# Shaping a minibinder against a phage head completion protein

A lone tryptophan lies among aliphatic and charged side chains at the binding site on this target, a phage head completion protein from Stenotrophomonas. The binder is a helical protein of 67 residues.

Target sequence: MRAGKLRWRLLLQRPEKTRDEYGEESLTFVNVGEVMCGDEPLSLRGTAAVLGVESGSITAPVLRWLTIRHRGDIAEEWQVVRQTGDRAGVPMTVIAVRDGERPDQMNLIARYRRV

Starting binder: DEKLRFARDLVEFLERMSDEEAREILRLLFKYSRIRKANGGNGPSPEEERVFREMQELLEKYRRKYQ

Every structure and every effect on binding here comes from computation, not experiment. Each round alters the running best, initially the starting binder. Residues belong to the binder unless marked as the target's.

## Glutamate 15 to phenylalanine, arginine 16 to aspartate

Is this variant a stronger or weaker binder than the running best? Weaker, by prediction.

Glu15 hydrogen-bonds to the backbone of target Val62 and touches target Ala60 and Leu63. Phenylalanine cannot make that bond and loses both contacts, while position 16 stays peripheral. Removing the acid at 15 may be the cost.

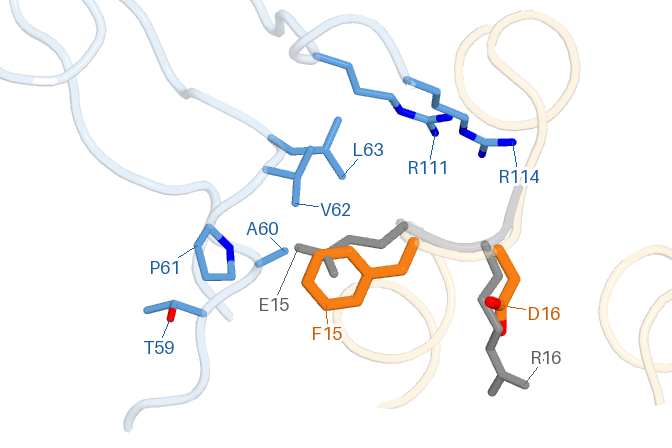
Glutamate 15 to phenylalanine and arginine 16 to aspartate near target Val62 and Arg114, with old side chains gray, new ones orange and target residues blue. Throughout, dashed lines are the polar contacts of just the one model drawn; the discussion ignores those that don't recur across predictions.

## Leucine 4 to phenylalanine, alanine 22 to glycine, phenylalanine 30 to leucine

Would you agree that this variant beats the running best? You should disagree; predicted binding is far worse.

No reliable complex emerges. Phe30 had covered target Ala96, Val97, Arg98 and Ile109. Leucine may underfill that surface and glycine may loosen the second helix, but neither effect is isolated.

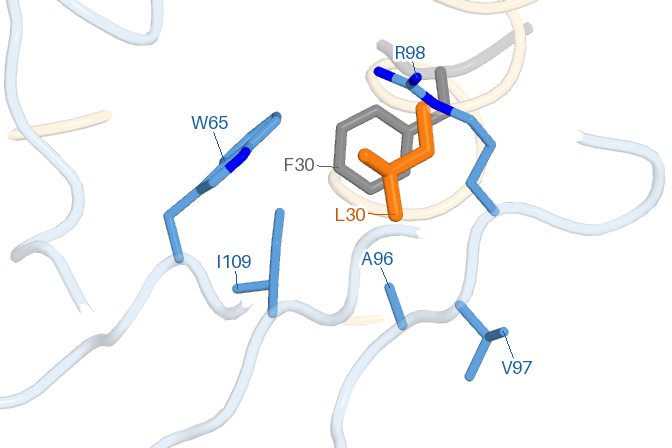
Phenylalanine 30 to leucine beside target Trp65, Val97 and Ile109.

## Valine 11 to isoleucine, tyrosine 32 to phenylalanine

Does this variant bind more tightly or more loosely? Neither; it is predicted to bind about as well.

The larger Ile11 adds a contact with target Leu42, and Phe32 rests on target Leu51 as tyrosine did. Neither substitution is kept.

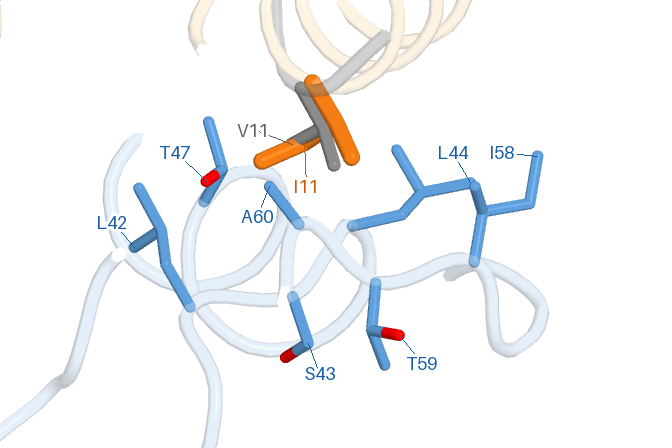
Valine 11 to isoleucine among target Leu42, Leu44 and Ile58.

## Glutamate 15 to leucine, arginine 23 to glutamate

Does this pair weaken binding? Yes, sharply, in the prediction.

The binder cannot be placed with confidence. Arg23 had formed salt bridges with target Glu76 and Glu77, so glutamate there probably brings repulsion. Leu15 also removes an acid from the interface.

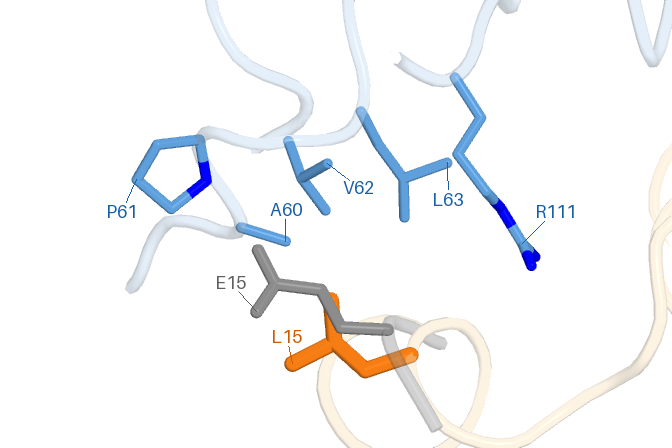
Glutamate 15 to leucine near target Ala60, Val62 and Leu63.

## Leucine 26 to phenylalanine, serine 33 to glycine

After these substitutions, does the binder hold on more or less avidly? More avidly, the prediction suggests.

Phe26, on the second helix, keeps target Ala96 and Ile109 and also reaches target Leu42. Its broad ring plausibly fills this hydrophobic patch better, offsetting Ser33's lost hydrogen bonds to target Arg98 and Glu101. Both substitutions carry forward.

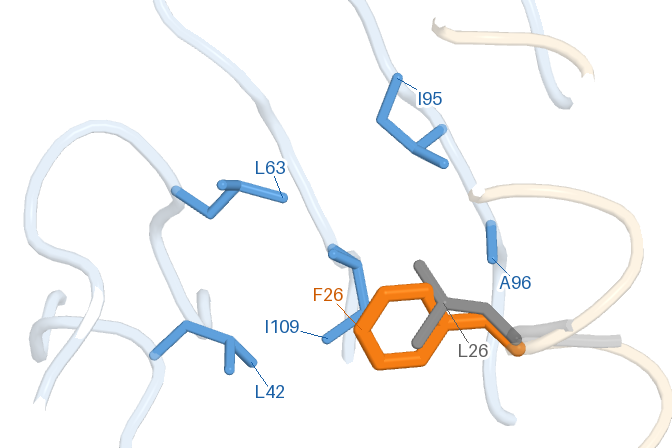
Leucine 26 to phenylalanine among target Leu42, Ala96 and Ile109.

## Glutamate 12 to lysine, arginine 23 to glycine, phenylalanine 26 to isoleucine

Is this variant stronger or weaker than the running best? Its computed binding is weaker.

Gly23 gives up arginine's salt bridges and its hydrogen bonds to the backbone of target Val94 and Ile95. Ile26 trades target Leu42 for target Ile95. Lys12 settles against target Ile58, apparently without compensating.

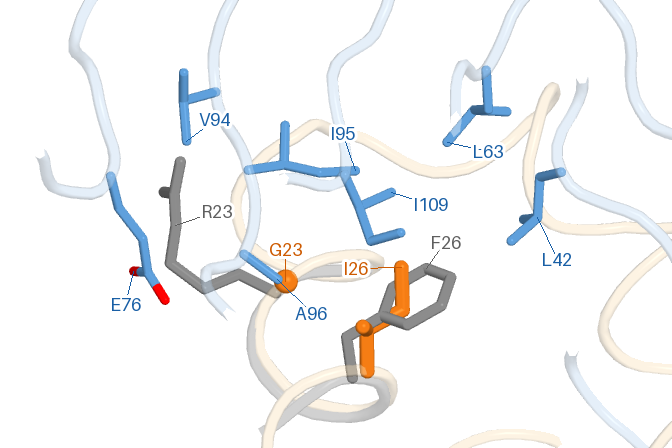
Phenylalanine 26 to isoleucine and arginine 23 to glycine, with target Leu42, Glu76 and Ile95.

## Arginine 8 to glutamate, valine 11 to isoleucine

This variant binds better than the running best: agree or disagree? Agree, as modelled.

On the first helix, Ile11 again reaches target Leu42, while Glu8 keeps target Leu44 but leaves target Ile58. Ile11 brought no gain alongside Phe32 earlier, so Glu8 or the changed background may matter. Both substitutions are kept.

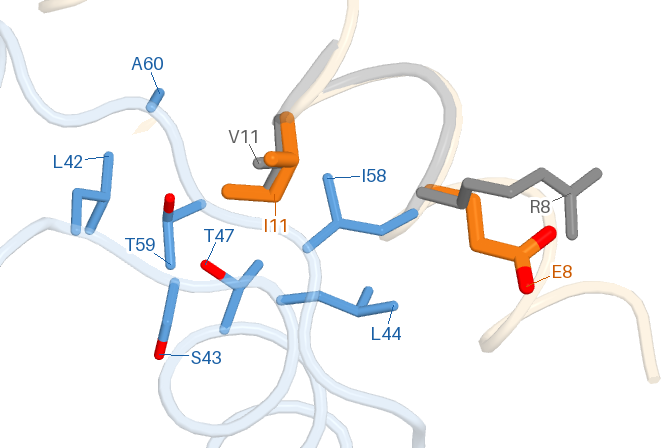
Valine 11 to isoleucine and arginine 8 to glutamate beside target Leu42, Leu44 and Ile58.

## Alanine 22 to valine, phenylalanine 26 to leucine

Is binding now tighter or looser? Looser, according to the prediction.

Val22 gains target Ile95, but Leu26 falls short of target Leu42, and backbone hydrogen bonds to target Arg114 disappear. This again suggests that position 26 benefits from a ring's reach.

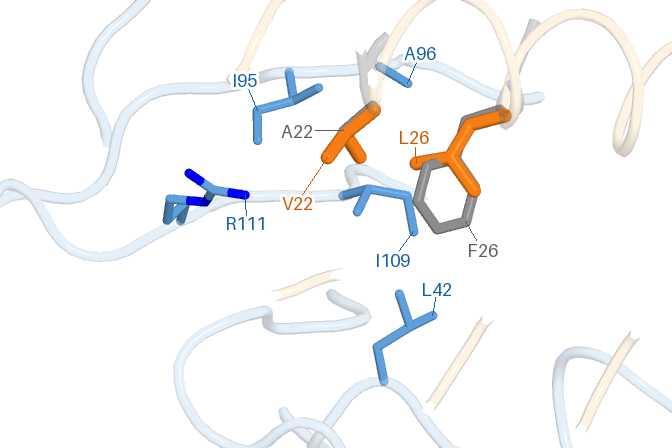
Phenylalanine 26 to leucine and alanine 22 to valine near target Leu42, Ile95 and Ile109.

## Lysine 3 to histidine, arginine 27 to methionine

Do these substitutions weaken binding? Yes, predicted binding falls steeply.

Lys3 had lain against target Leu51 and Val53, and Arg27 had paired with target Glu76. Neutral methionine cannot keep that salt bridge, a possible cause, although there is no dependable structure to inspect.

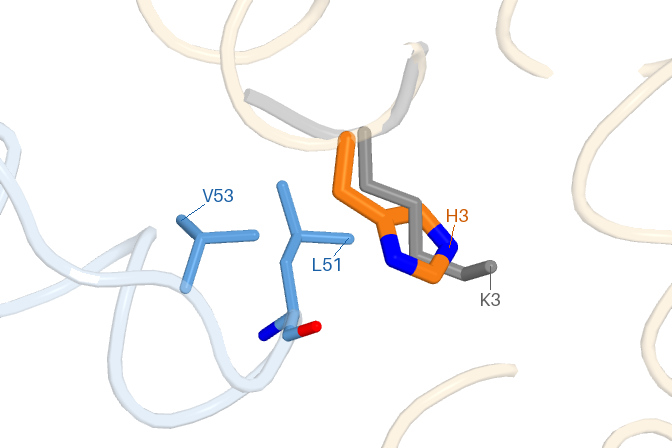
Lysine 3 to histidine beside target Leu51 and Val53.

## Phenylalanine 30 to tyrosine, arginine 36 to asparagine

With this pair, is binding more or less avid? Far less avid, as computed.

The binder's placement becomes uncertain. Phe30 had nestled against target strand residues, including Trp65 and Ile109, where an added hydroxyl may be hard to bury. Arg36's contact with target Gly52 is also at risk.

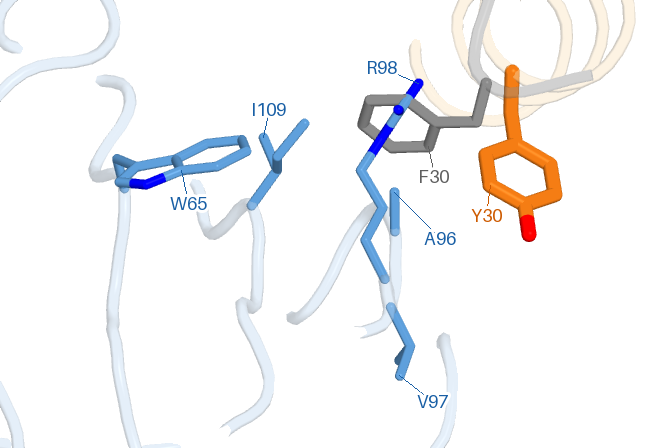
Phenylalanine 30 to tyrosine among target Trp65, Arg98 and Ile109.

## Arginine 23 to phenylalanine, phenylalanine 30 to asparagine

Is this a stronger or weaker binder? Much weaker, by prediction.

No trustworthy arrangement is found. Phenylalanine cannot reproduce Arg23's polar bonds, and small, polar asparagine seems a poor replacement for the ring at 30. Either could account for the decline.

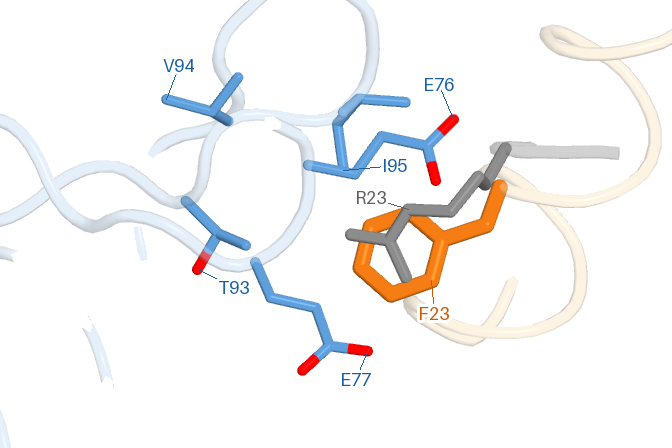
Arginine 23 to phenylalanine near target Glu76, Glu77 and Ile95.

## Glutamate 8 to tyrosine, aspartate 19 to valine

Would you agree that this pair improves on the running best? Disagree; modelled binding is far worse.

Asp19 had formed a salt bridge with target Arg111, which valine cannot do, and Glu8 had touched target Leu44. With the complex unresolved, the missing charge pair is only a plausible explanation.

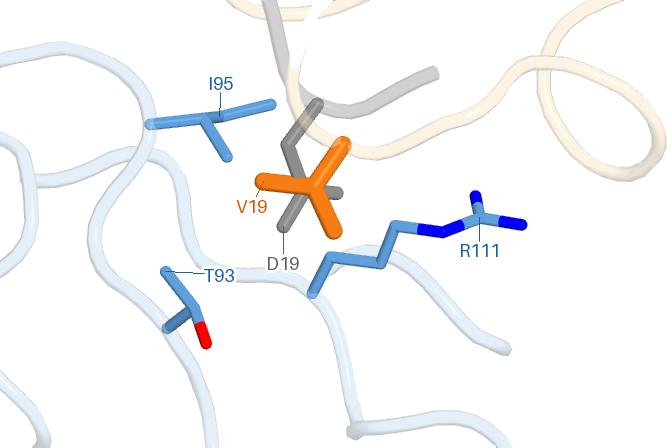
Aspartate 19 to valine beside target Thr93, Ile95 and Arg111.

## Arginine 16 to tryptophan, glycine 33 to tryptophan

Do the tryptophans make binding tighter or looser? Looser, the computation indicates.

Trp33 spreads over target Val50, Arg98, Gly100 and Glu101, while Trp16 finds no lasting partner. Glu15 and Met17 lose backbone hydrogen bonds to target Arg114. Added contact in one place apparently fails to repay disruption elsewhere.

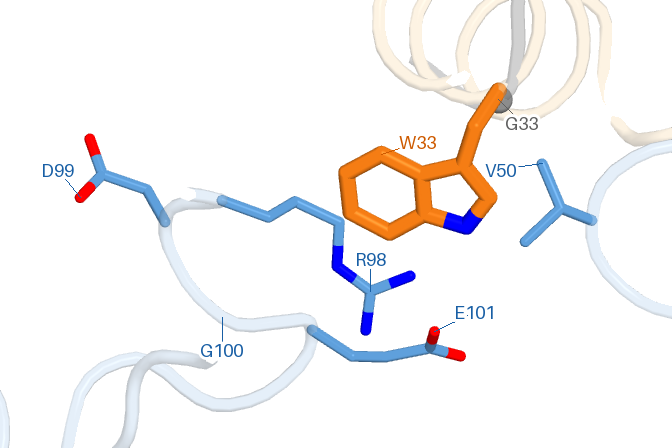
Glycine 33 to tryptophan among target Val50, Arg98 and Glu101.

## Aspartate 1 to lysine, alanine 22 to valine, phenylalanine 30 to tyrosine

Does this combination weaken binding? Yes, the predicted loss is large.

Tyr30 retains only target Arg98, leaving target Trp65, Ala96, Val97 and Ile109. Lys1 makes no stable contact, and Val22 meets target Ile95. The ring's withdrawal supports the inference that this patch disfavors a hydroxyl.

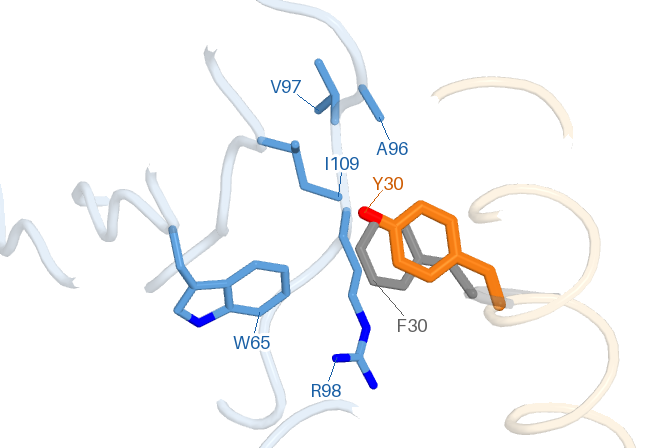
Phenylalanine 30 to tyrosine, with target Trp65, Ala96 and Arg98.

## Glutamate 15 to arginine, arginine 23 to lysine

Does the binder now attach more or less avidly? Much less avidly, in the model.

Lys23 preserves the salt bridges but loses the hydrogen bonds to target Val94 and Ile95, suggesting that charge alone is insufficient. Arg15 loses target Ala60 and Val62, and Glu20 comes near the like-charged target Glu77.

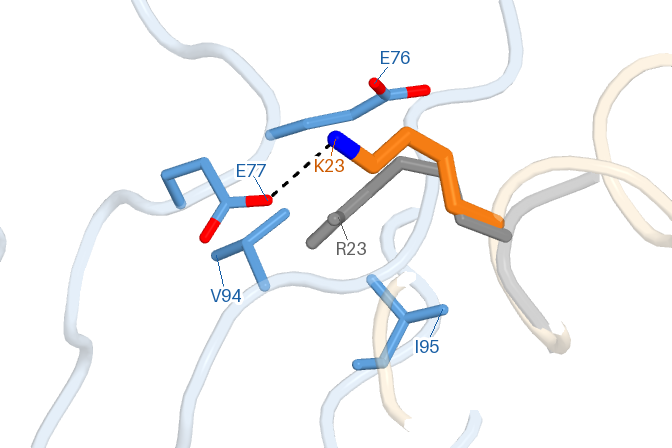
Arginine 23 to lysine beside target Glu76, Glu77, Val94 and Ile95.

## Alanine 22 to glutamate, arginine 23 to lysine

Is this variant stronger or weaker than the running best? Its expected binding is far weaker.

The new contacts cannot be read reliably. Lysine lacks arginine's branched array of hydrogen-bond donors, and Glu22 may push a charge toward hydrophobic target Ile95.

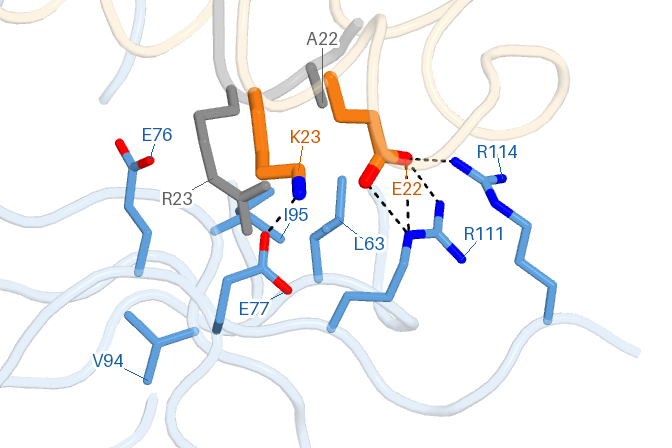
Arginine 23 to lysine and alanine 22 to glutamate near target Leu63, Glu76 and Ile95.

## Lysine 3 to arginine, leucine 14 to alanine, alanine 22 to leucine

This variant is the better binder: agree or disagree? Agree; it is predicted to bind better.

Ala14 releases target Leu42 but keeps its backbone hydrogen bond to target Arg111, while Leu22 reaches target Leu63. Shrinking one side chain may make room for the other. Arg3 keeps target Leu51 but leaves target Val53. All three carry forward, with the credit unassigned.

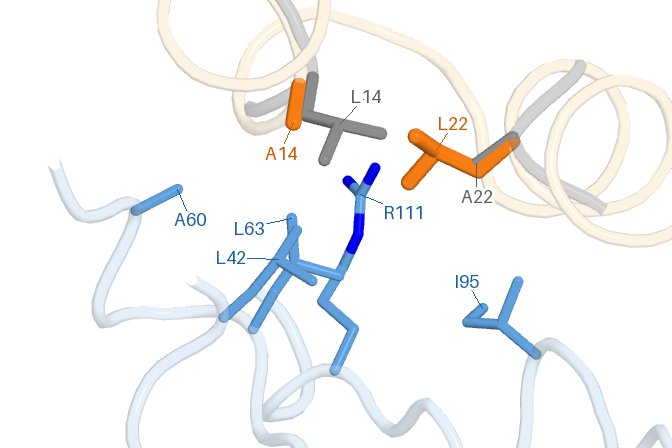
Leucine 14 to alanine and alanine 22 to leucine among target Leu42, Leu63 and Arg111.

## Arginine 3 to lysine, glutamate 15 to aspartate

Does this variant bind more tightly or more loosely? Neither; predicted binding is about level.

Lys3 regains target Val53. Asp15 loses target Ala60 and Val62 but makes a backbone hydrogen bond to target Arg111, so glutamate's particular contacts seem replaceable. The running best stands.

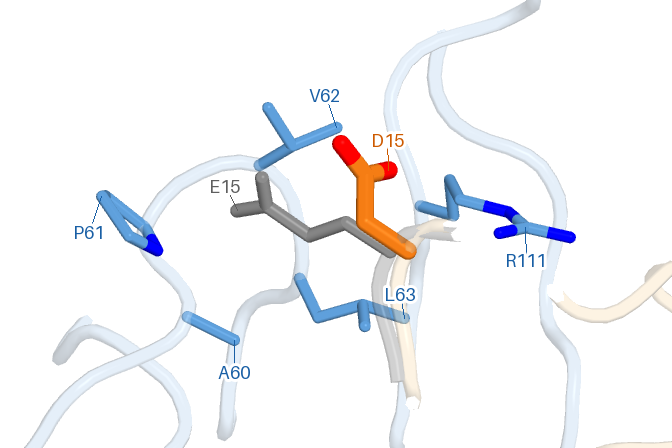
Glutamate 15 to aspartate near target Ala60, Val62 and Arg111.

## What this target wants from a binder

The overall best design: DERLRFAEDLIEFAERMSDEELREIFRLLFKYGRIRKANGGNGPSPEEERVFREMQELLEKYRRKYQ

It is predicted to bind far better than the start, with a confidently modelled interface. Its new residues are Arg3, Glu8, Ile11, Ala14, Leu22, Phe26 and Gly33.

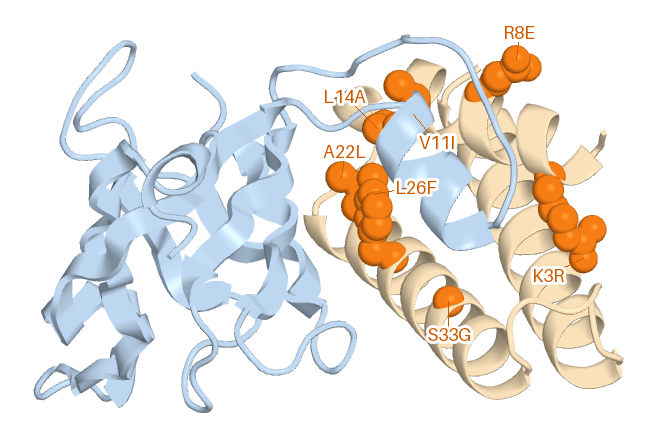
The whole final complex, with the target pale blue, the binder pale orange and side chains that differ from the start as orange spheres.

Because substitutions came in groups, each preference is an inference. The predictions favor a fitted hydrophobic face: Phe30 against target Trp65 and its neighboring strands, Phe26 spanning target Leu42, Ala96 and Ile109, and Ile11 beside target Leu42 and Ile58. Leu22, paired with a small Ala14, covers target Leu63.

Around that face, they favor Arg23 for both target Glu76 and the target backbone, Arg27 for the same glutamate, Asp19 opposite target Arg111, and an acid at position 15. Lysine or arginine serves at position 3.

The predictions argue against replacing Arg23, even with lysine, against shrinking the rings at 26 and 30 or adding a hydroxyl at 30, and against trading salt bridges for nonpolar side chains.